Nanobody substitutions against the Sutterellaceae UPF0250 protein DW133_05785

The nanobody covers a surface of the UPF0250 protein DW133_05785 where a helix lies beside beta strands, with hydrophobic side chains bordered by charged ones. Every structure and effect on binding described here comes from computation, not from experiment.

Target sequence: MTDKQNLIEEQDSLIEFPCDFPIKVMGASVPHFAETIGAAVRELVPDFDPTTITERKSTGNKYTALTVTVRATSRAQLDSIYLMLTSHPLVKIVL

Starting nanobody: EVQLVESGGGVVQPGGSLRLSCAASGSISSLDGMYWYRQAAGIERELIATIMKQGFILYVDSVKGRFTISRDNSENTMYLQMNSLRAEDTGLYYCAAVLEIGGDIFAYWGQGTLVTVSS

Predicted starting complex, target first:
Amino acid sequence: MTDKQNLIEEQDSLIEFPCDFPIKVMGASVPHFAETIGAAVRELVPDFDPTTITERKSTGNKYTALTVTVRATSRAQLDSIYLMLTSHPLVKIVL
Amino acid sequence: EVQLVESGGGVVQPGGSLRLSCAASGSISSLDGMYWYRQAAGIERELIATIMKQGFILYVDSVKGRFTISRDNSENTMYLQMNSLRAEDTGLYYCAAVLEIGGDIFAYWGQGTLVTVSS
Repeated sequence: MTDKQNLIEEQDSLIEFPCDFPIKVMGASVPHFAETIGAAVRELVPDFDPTTITERKSTGNKYTALTVTVRATSRAQLDSIYLMLTSHPLVKIVL
Repeated sequence: EVQLVESGGGVVQPGGSLRLSCAASGSISSLDGMYWYRQAAGIERELIATIMKQGFILYVDSVKGRFTISRDNSENTMYLQMNSLRAEDTGLYYCAAVLEIGGDIFAYWGQGTLVTVSS
């Protein structure tokens, strides 16, 4: 099937599970941001290794961006992780 | 730098429909993610829908089945089709976009467009 990238209306279904899905999480640069996010992810994914979180700071050190790679086994699991992150009080943007 | 301009808000009765647009000043095909948020008076801004560069789309439960996010890379525009609108959908709707370059993350926000659902 030919997919056109000029108009993206597909809802999902191209993700094969299980997968390692990199979620990018941005929030204010506060102490222990990565540890706090890692703990929250572990509540949903008990075997998540928070030492795998990578971290970058924005220009001017105002924001911190994390890459949180989760091994997702279903679309429902991935959706729940993403929704938790988007609702987390320290988080401003999730990719 | 990317500028985002929302349009399409207005006043509609419950059960009605609106289509929001978020026009970008540059190519949206290079953006890593785009988002719709809404903010009702006295409430924190909440994410309602996302569309990622690879086509991953997510909705929060309160809008799933009623709202549809899409984007048109040739028009550099993201859309939010809102059906079966309810009074609780009233709020200021913002689009946002994120671009990652060399590990640095840049976030862009629109000014917001007001949606009022009232009888």

Numbering runs sequentially along each chain and follows no antibody scheme. Substitutions are always in the binder. Each candidate is built from and compared with the working design, the best so far.

1. What does Asp32Lys/Leu58Val do? Asp32 in CDR1 touches target Leu95, while Leu58 in CDR2 rests on the target's helical Asp79, Tyr82 and Leu83. Prediction: The candidate ranks worse. No reliable pose emerges, so contacts cannot explain the decline or assign it to either substitution.

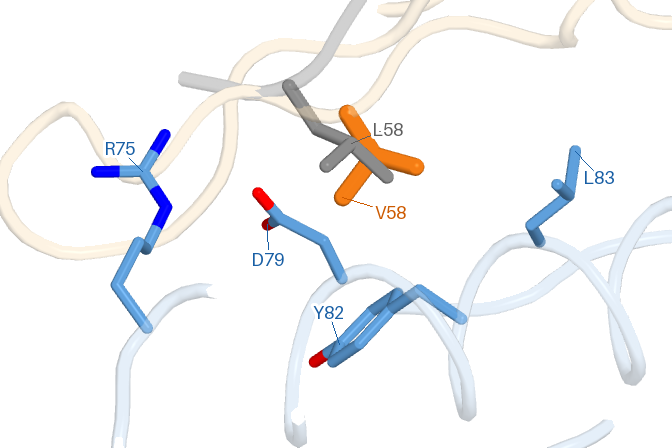
Leu58Val is shown near target Asp79, Tyr82 and Leu83, with the old side chain gray, the new orange and target residues blue. Here and below, any dashes link polar atoms that lie close in one sampled model; some don't hold up in repeat predictions, and the text doesn't count them.

2. How does Ile57Asn fare? This CDR2 isoleucine touches target Gln11, and its backbone hydrogen-bonds to target Arg75. Prediction: It is neutral and is not kept. The pose shifts and the Gln11 contact goes, but the backbone bond survives, probably because it needs no particular side chain.

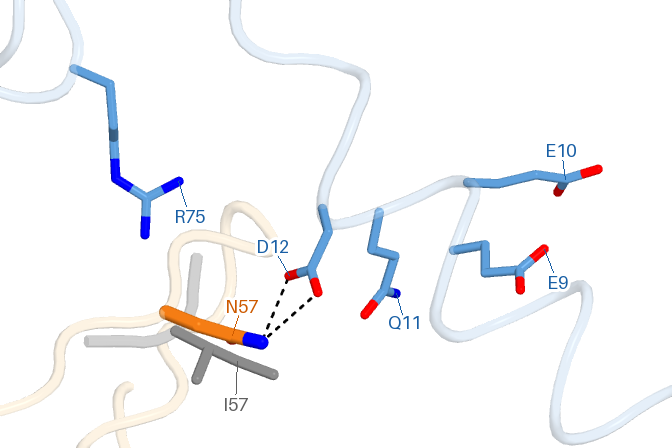
Ile57Asn appears with target Gln11 and Arg75.

3. What follows from Phe56Gln/Val98Leu? Phe56 in CDR2 nestles among target Ile15, Phe21, Arg75, Leu78 and Tyr82; Val98 in CDR3 meets target Ile93 and Leu95. Prediction: The pair underperforms severely in silico and yields no trustworthy pose. Removing a ring from a largely hydrophobic pocket is a plausible cause, though Val98Leu may contribute.

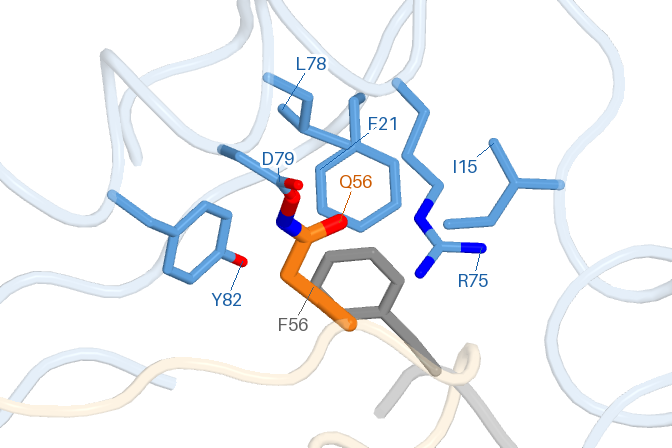
Phe56Gln is drawn among target Ile15, Phe21, Leu78 and Tyr82.

4. Does Glu100Leu matter? Glu100 in CDR3 forms a salt bridge with target Lys24. Prediction: The ranking holds, and the working design stays. Leucine lies against target Lys24 and Leu95, so nonpolar contact may offset the lost charge pair.

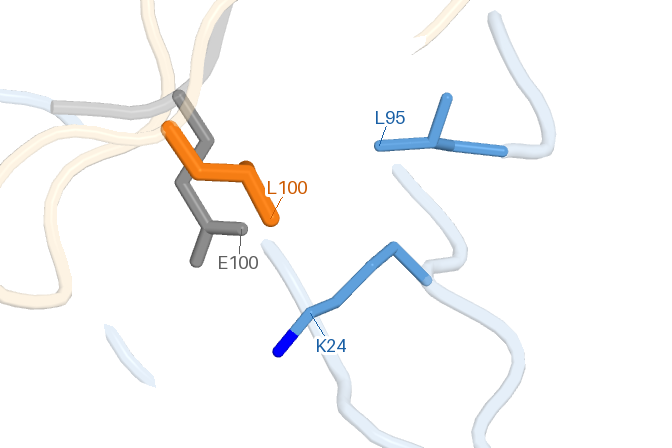
Glu100Leu appears beside target Lys24 and Leu95.

5. What about Gly102Ile, where CDR3 grazes target Arg56? Prediction: The calculation favors neither residue, so glycine remains. Isoleucine also only brushes Arg56, apparently adding bulk without useful contact.

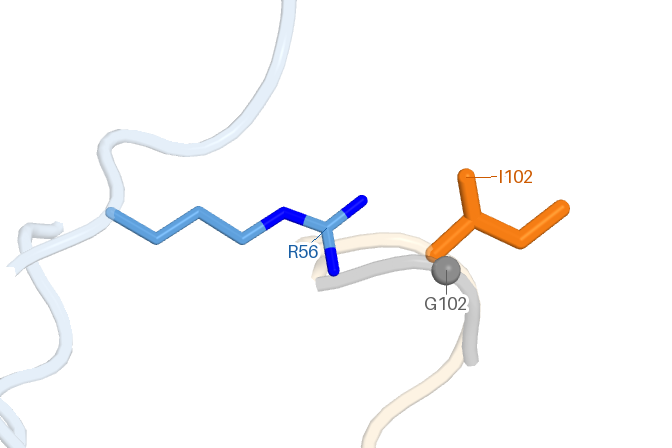
Gly102Ile is shown near target Arg56, with the old binder overlaid on the new pose.

6. How does Tyr35Trp/Gly55Arg compare? Tyr35 in CDR1 hydrogen-bonds to the target's Val94 backbone and touches its Leu95; Gly55 in CDR2 skims target Ile8 and Glu10. Prediction: The pair ranks about level and is set aside. Tryptophan trades the bond for packing across target Ile93 and Leu95, perhaps an even exchange, while arginine scarcely reaches target Asp12 and Ser13.

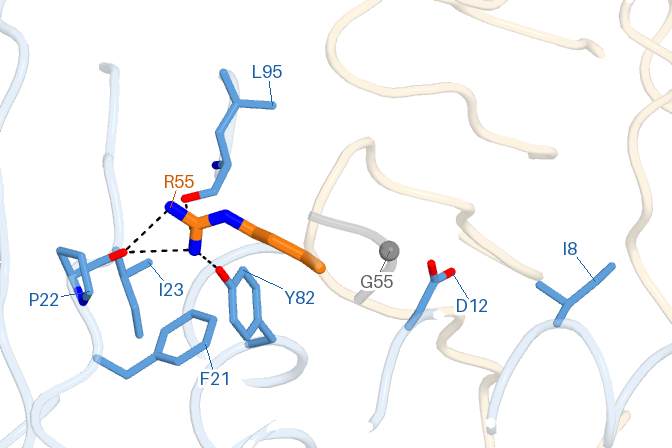
Gly55Arg is drawn with target Ile8, Asp12 and Phe21.

7. What does Phe56Asn do in the pocket lined by target Ile15, Phe21, Arg75, Leu78 and Tyr82? Prediction: It is expected to impair binding. There is no dependable pose to inspect, but a small amide probably cannot fill the ring's space.

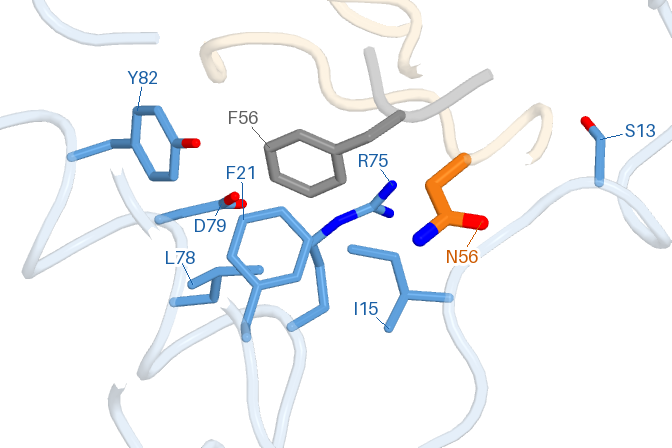
Phe56Asn appears among target Phe21, Leu78 and Tyr82.

8. What comes of Met52Leu? This CDR2 methionine lies against target Tyr82 and Leu95. Prediction: The candidate ranks better and becomes the working design. Leucine keeps both partners, while binder Glu100 loses its packing against target Lys24. The contacts do not explain the gain, though a less flexible hydrophobic side chain may suit this spot.

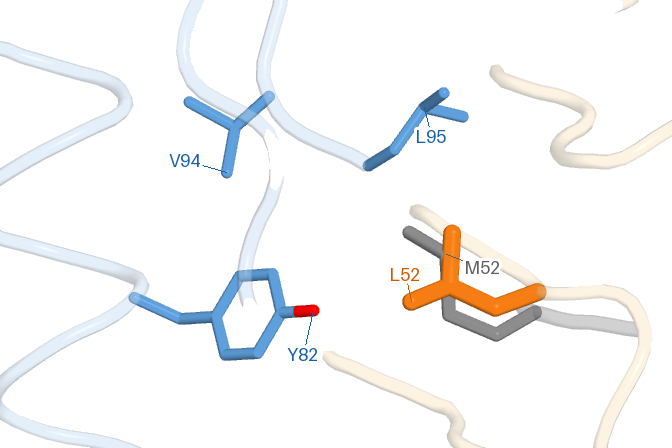
Met52Leu is shown with target Tyr82, Val94 and Leu95.

9. How does Phe56Gln fare alone? The ring now touches target Ile15, Arg75, Leu78 and Tyr82. Prediction: The calculation disfavors it. In a shifted pose, glutamine contacts only target Phe21 and Tyr82, and binder Leu58 leaves target Leu83. As with asparagine, an amide seems a poor substitute for an aromatic ring.

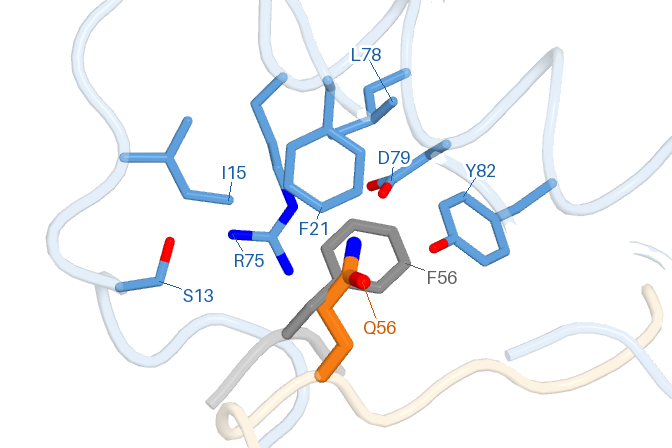
Phe56Gln is drawn near target Phe21, Arg75 and Tyr82.

10. What is the effect of Ile57Leu, at a residue whose backbone bonds to target Arg75? Prediction: It is neutral, and isoleucine stays. Leucine keeps that bond, touches target Glu10, Gln11 and Asp12, and adds a backbone bond to Asp12. Extra contacts with the target's N-terminal stretch seem to count for little.

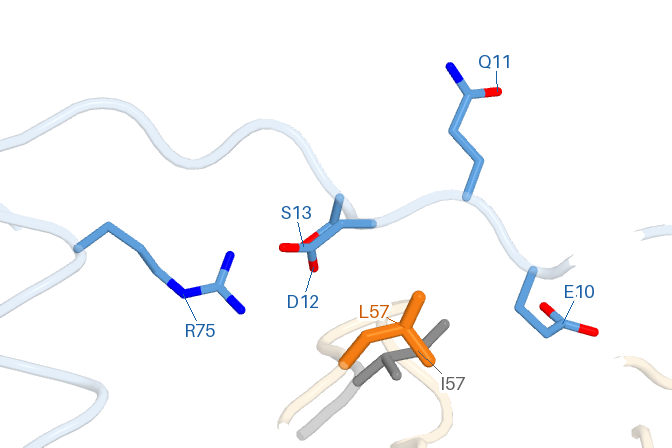
Ile57Leu appears with target Glu10, Gln11, Asp12 and Arg75.

11. What does Ile105Phe/Ala107Lys do in CDR3? Ile105 rests on target Met26, and Ala107 grazes target Ile93. Prediction: The pair outperforms in silico, and both substitutions carry forward. Phenylalanine spans target Lys24, Met26, Ala65 and Leu95, while lysine just brushes target Lys92. Broader packing across the strands is a likely reason, but neither substitution is tested alone.

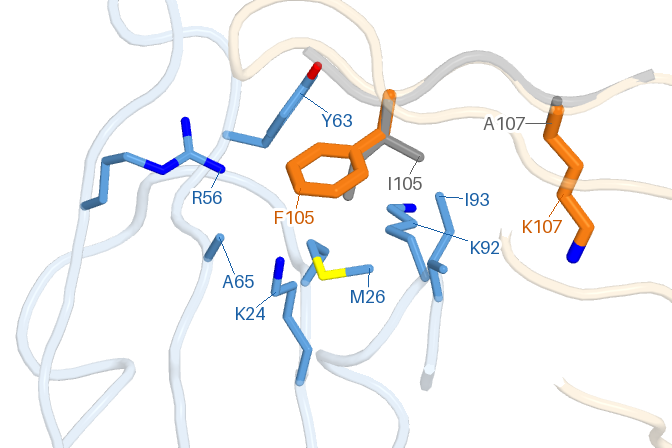
Ile105Phe/Ala107Lys is shown near target Met26, Ala65 and Lys92, with the old binder overlaid on the new pose.

12. Does Gly55Asn matter, given that the glycine only skims target Gln11? Prediction: The ranking is essentially unchanged, so glycine is retained. Asparagine hydrogen-bonds to target Glu10 and, through its backbone, to target Ser13. These bonds may merely replace ones to water.

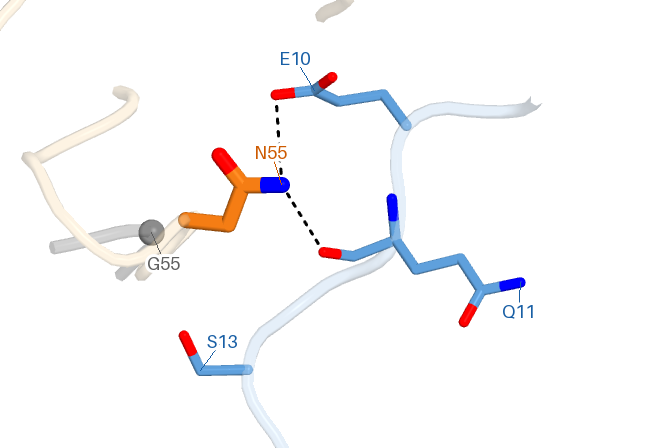
Gly55Asn appears beside target Glu10, Gln11 and Ser13.

13. How does Phe56Tyr compare? The phenylalanine currently contacts target Phe21, Arg75, Leu78 and Tyr82. Prediction: Tyrosine is computed to improve binding and joins the working design. It sits against target Ile15, Arg75, Leu78 and Tyr82 and hydrogen-bonds to target Asp79. The ring probably preserves the packing that the amides could not, while its hydroxyl finds a polar partner.

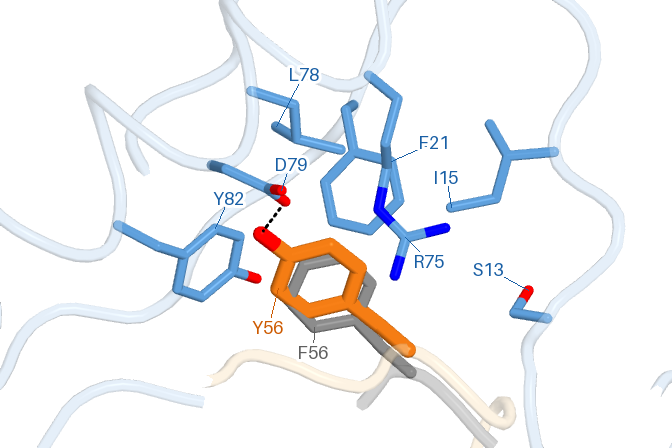
Phe56Tyr is drawn among target Ile15, Leu78, Asp79 and Tyr82.

14. What follows from Gly55His, where glycine lightly touches target Gln11 and Asp12? Prediction: It ranks worse. Histidine gains a backbone bond with target Ser13, and binder Tyr56 gains one to the target's Asp79 backbone, so the contacts leave the decline unexplained.

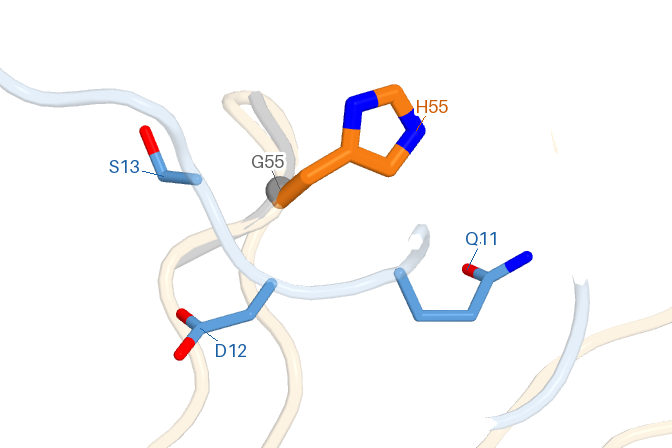
Gly55His appears with target Gln11, Asp12 and Ser13.

15. What does Asp32Lys do alone, at the contact with target Leu95? Prediction: The charge reversal is neutral and is not adopted. Lysine still touches Leu95, though binder Glu100 loses its salt bridge to target Lys24. This casts suspicion on Leu58Val in candidate 1, although the working design has since changed.

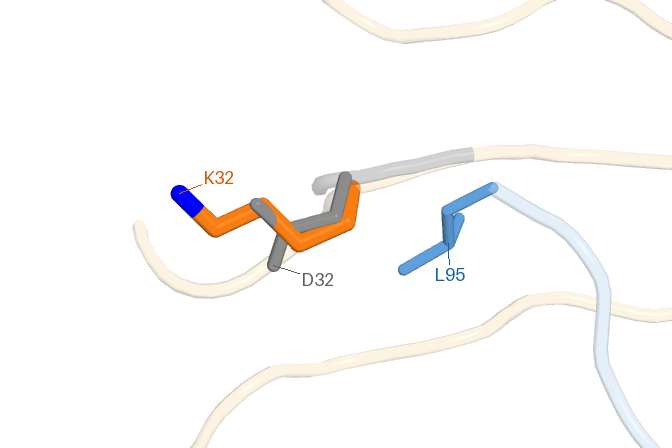
Asp32Lys is shown beside target Leu95.

16. How does Asp32Leu/Asp104Thr fare? Asp32 touches target Leu95, while Asp104 in CDR3 hydrogen-bonds to both backbone and side chain of target Thr59. Prediction: The pair is deleterious in the calculation. The pose shifts, leucine keeps the Leu95 contact, threonine hardly reaches Thr59, and binder Glu100 loses its salt bridge. The missing bonds to this target loop may be responsible, but the two substitutions are not separated.

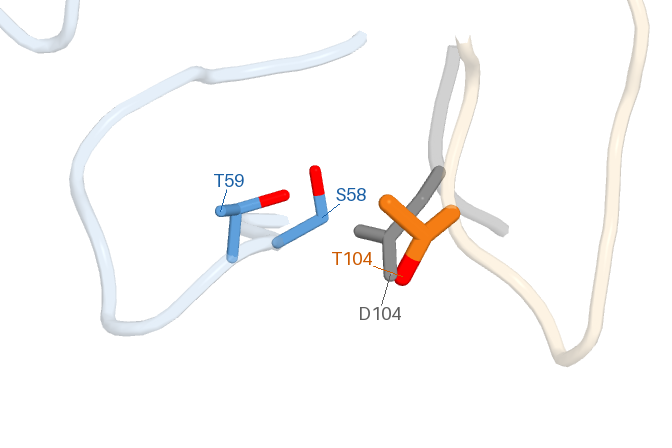
Asp104Thr is drawn near target Ser58 and Thr59.

17. What comes of Glu100Tyr, at the salt bridge with target Lys24? Prediction: It performs about equally, and glutamate stays. Tyrosine leans on target Lys24 and Leu95, while binder Gly103 loses its bond to target Arg56. As with leucine, packing may compensate for the charge pair.

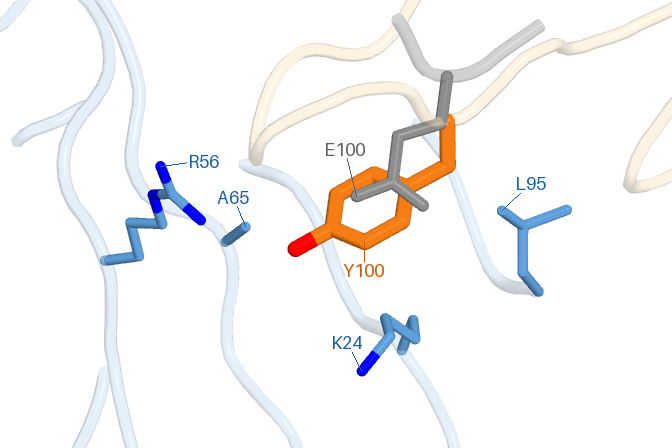
Glu100Tyr appears with target Lys24, Arg56 and Leu95.

18. What about Asp32Asn/Gly103Ile? Asp32 meets target Leu95, and the Gly103 backbone in CDR3 hydrogen-bonds to target Arg56. Prediction: The pair is neutral and is not carried forward. Asparagine retains the Leu95 contact, isoleucine swaps the bond for contact with target Ser58, and binder Asp72 reaches target Leu7. Gains and losses may cancel.

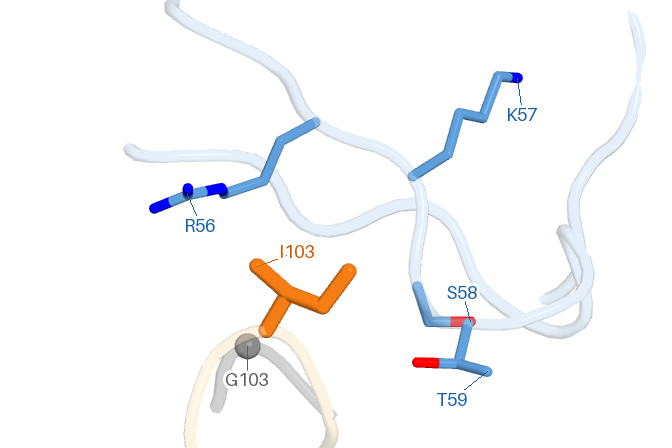
Gly103Ile is shown beside target Arg56 and Ser58.

19. Does Ile57Val matter, at the backbone bond to target Arg75? Prediction: It ranks about the same, leaving the working design unchanged. The bond persists, as with asparagine and leucine, suggesting that the backbone matters more here than the side chain.

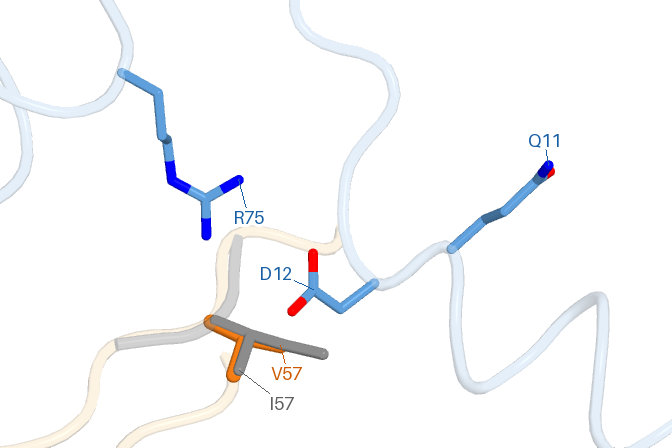
Ile57Val appears with target Gln11, Asp12 and Arg75.

The best design overall carries Met52Leu/Phe56Tyr/Ile105Phe/Ala107Lys. It ranks far better than the start in silico, and its interface is modelled with confidence.

Final nanobody: EVQLVESGGGVVQPGGSLRLSCAASGSISSLDGMYWYRQAAGIERELIATILKQGYILYVDSVKGRFTISRDNSENTMYLQMNSLRAEDTGLYYCAAVLEIGGDFFKYWGQGTLVTVSS

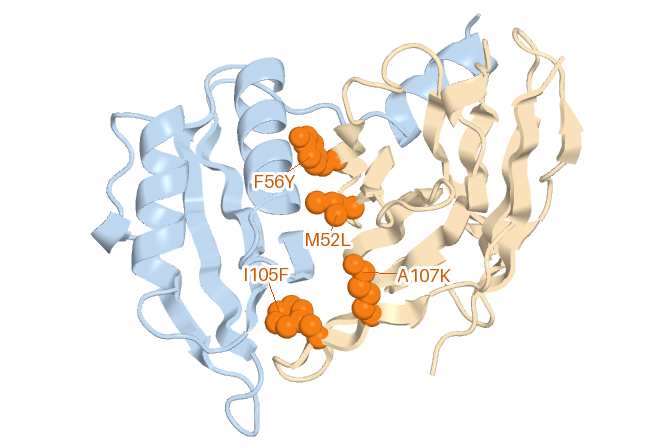
The whole final complex shows the target in pale blue, the binder in pale orange and side chains that differ from the start as orange spheres.

What does this target want from a binder? The predictions favor a hydrophobic CDR2 face against the target helix. Binder position 56 needs an aromatic ring, preferably tyrosine, which also bonds to target Asp79. Leucine is favored over methionine at binder position 52, against target Tyr82 and Leu95, while binder Leu58 and Leu47 cover more of the helix.

On the strands, the favored design sets binder Val98 against target Ile93 and Leu95, and binder Phe105 against target Met26, Ala65 and Leu95. The support for Phe105 is shared with binder Lys107, which touches Ile93 in the final model. Binder Asp104 is probably worth keeping for its bonds to target Thr59.

Binder positions 57, 100 and 102 tolerate the replacements tried, as position 32 does lysine, without predicted gain. The calculations argue against amides at 56 and histidine at 55, and suggest caution with Leu58Val, Val98Leu, Asp32Leu and Asp104Thr, each seen only within a disfavored pair.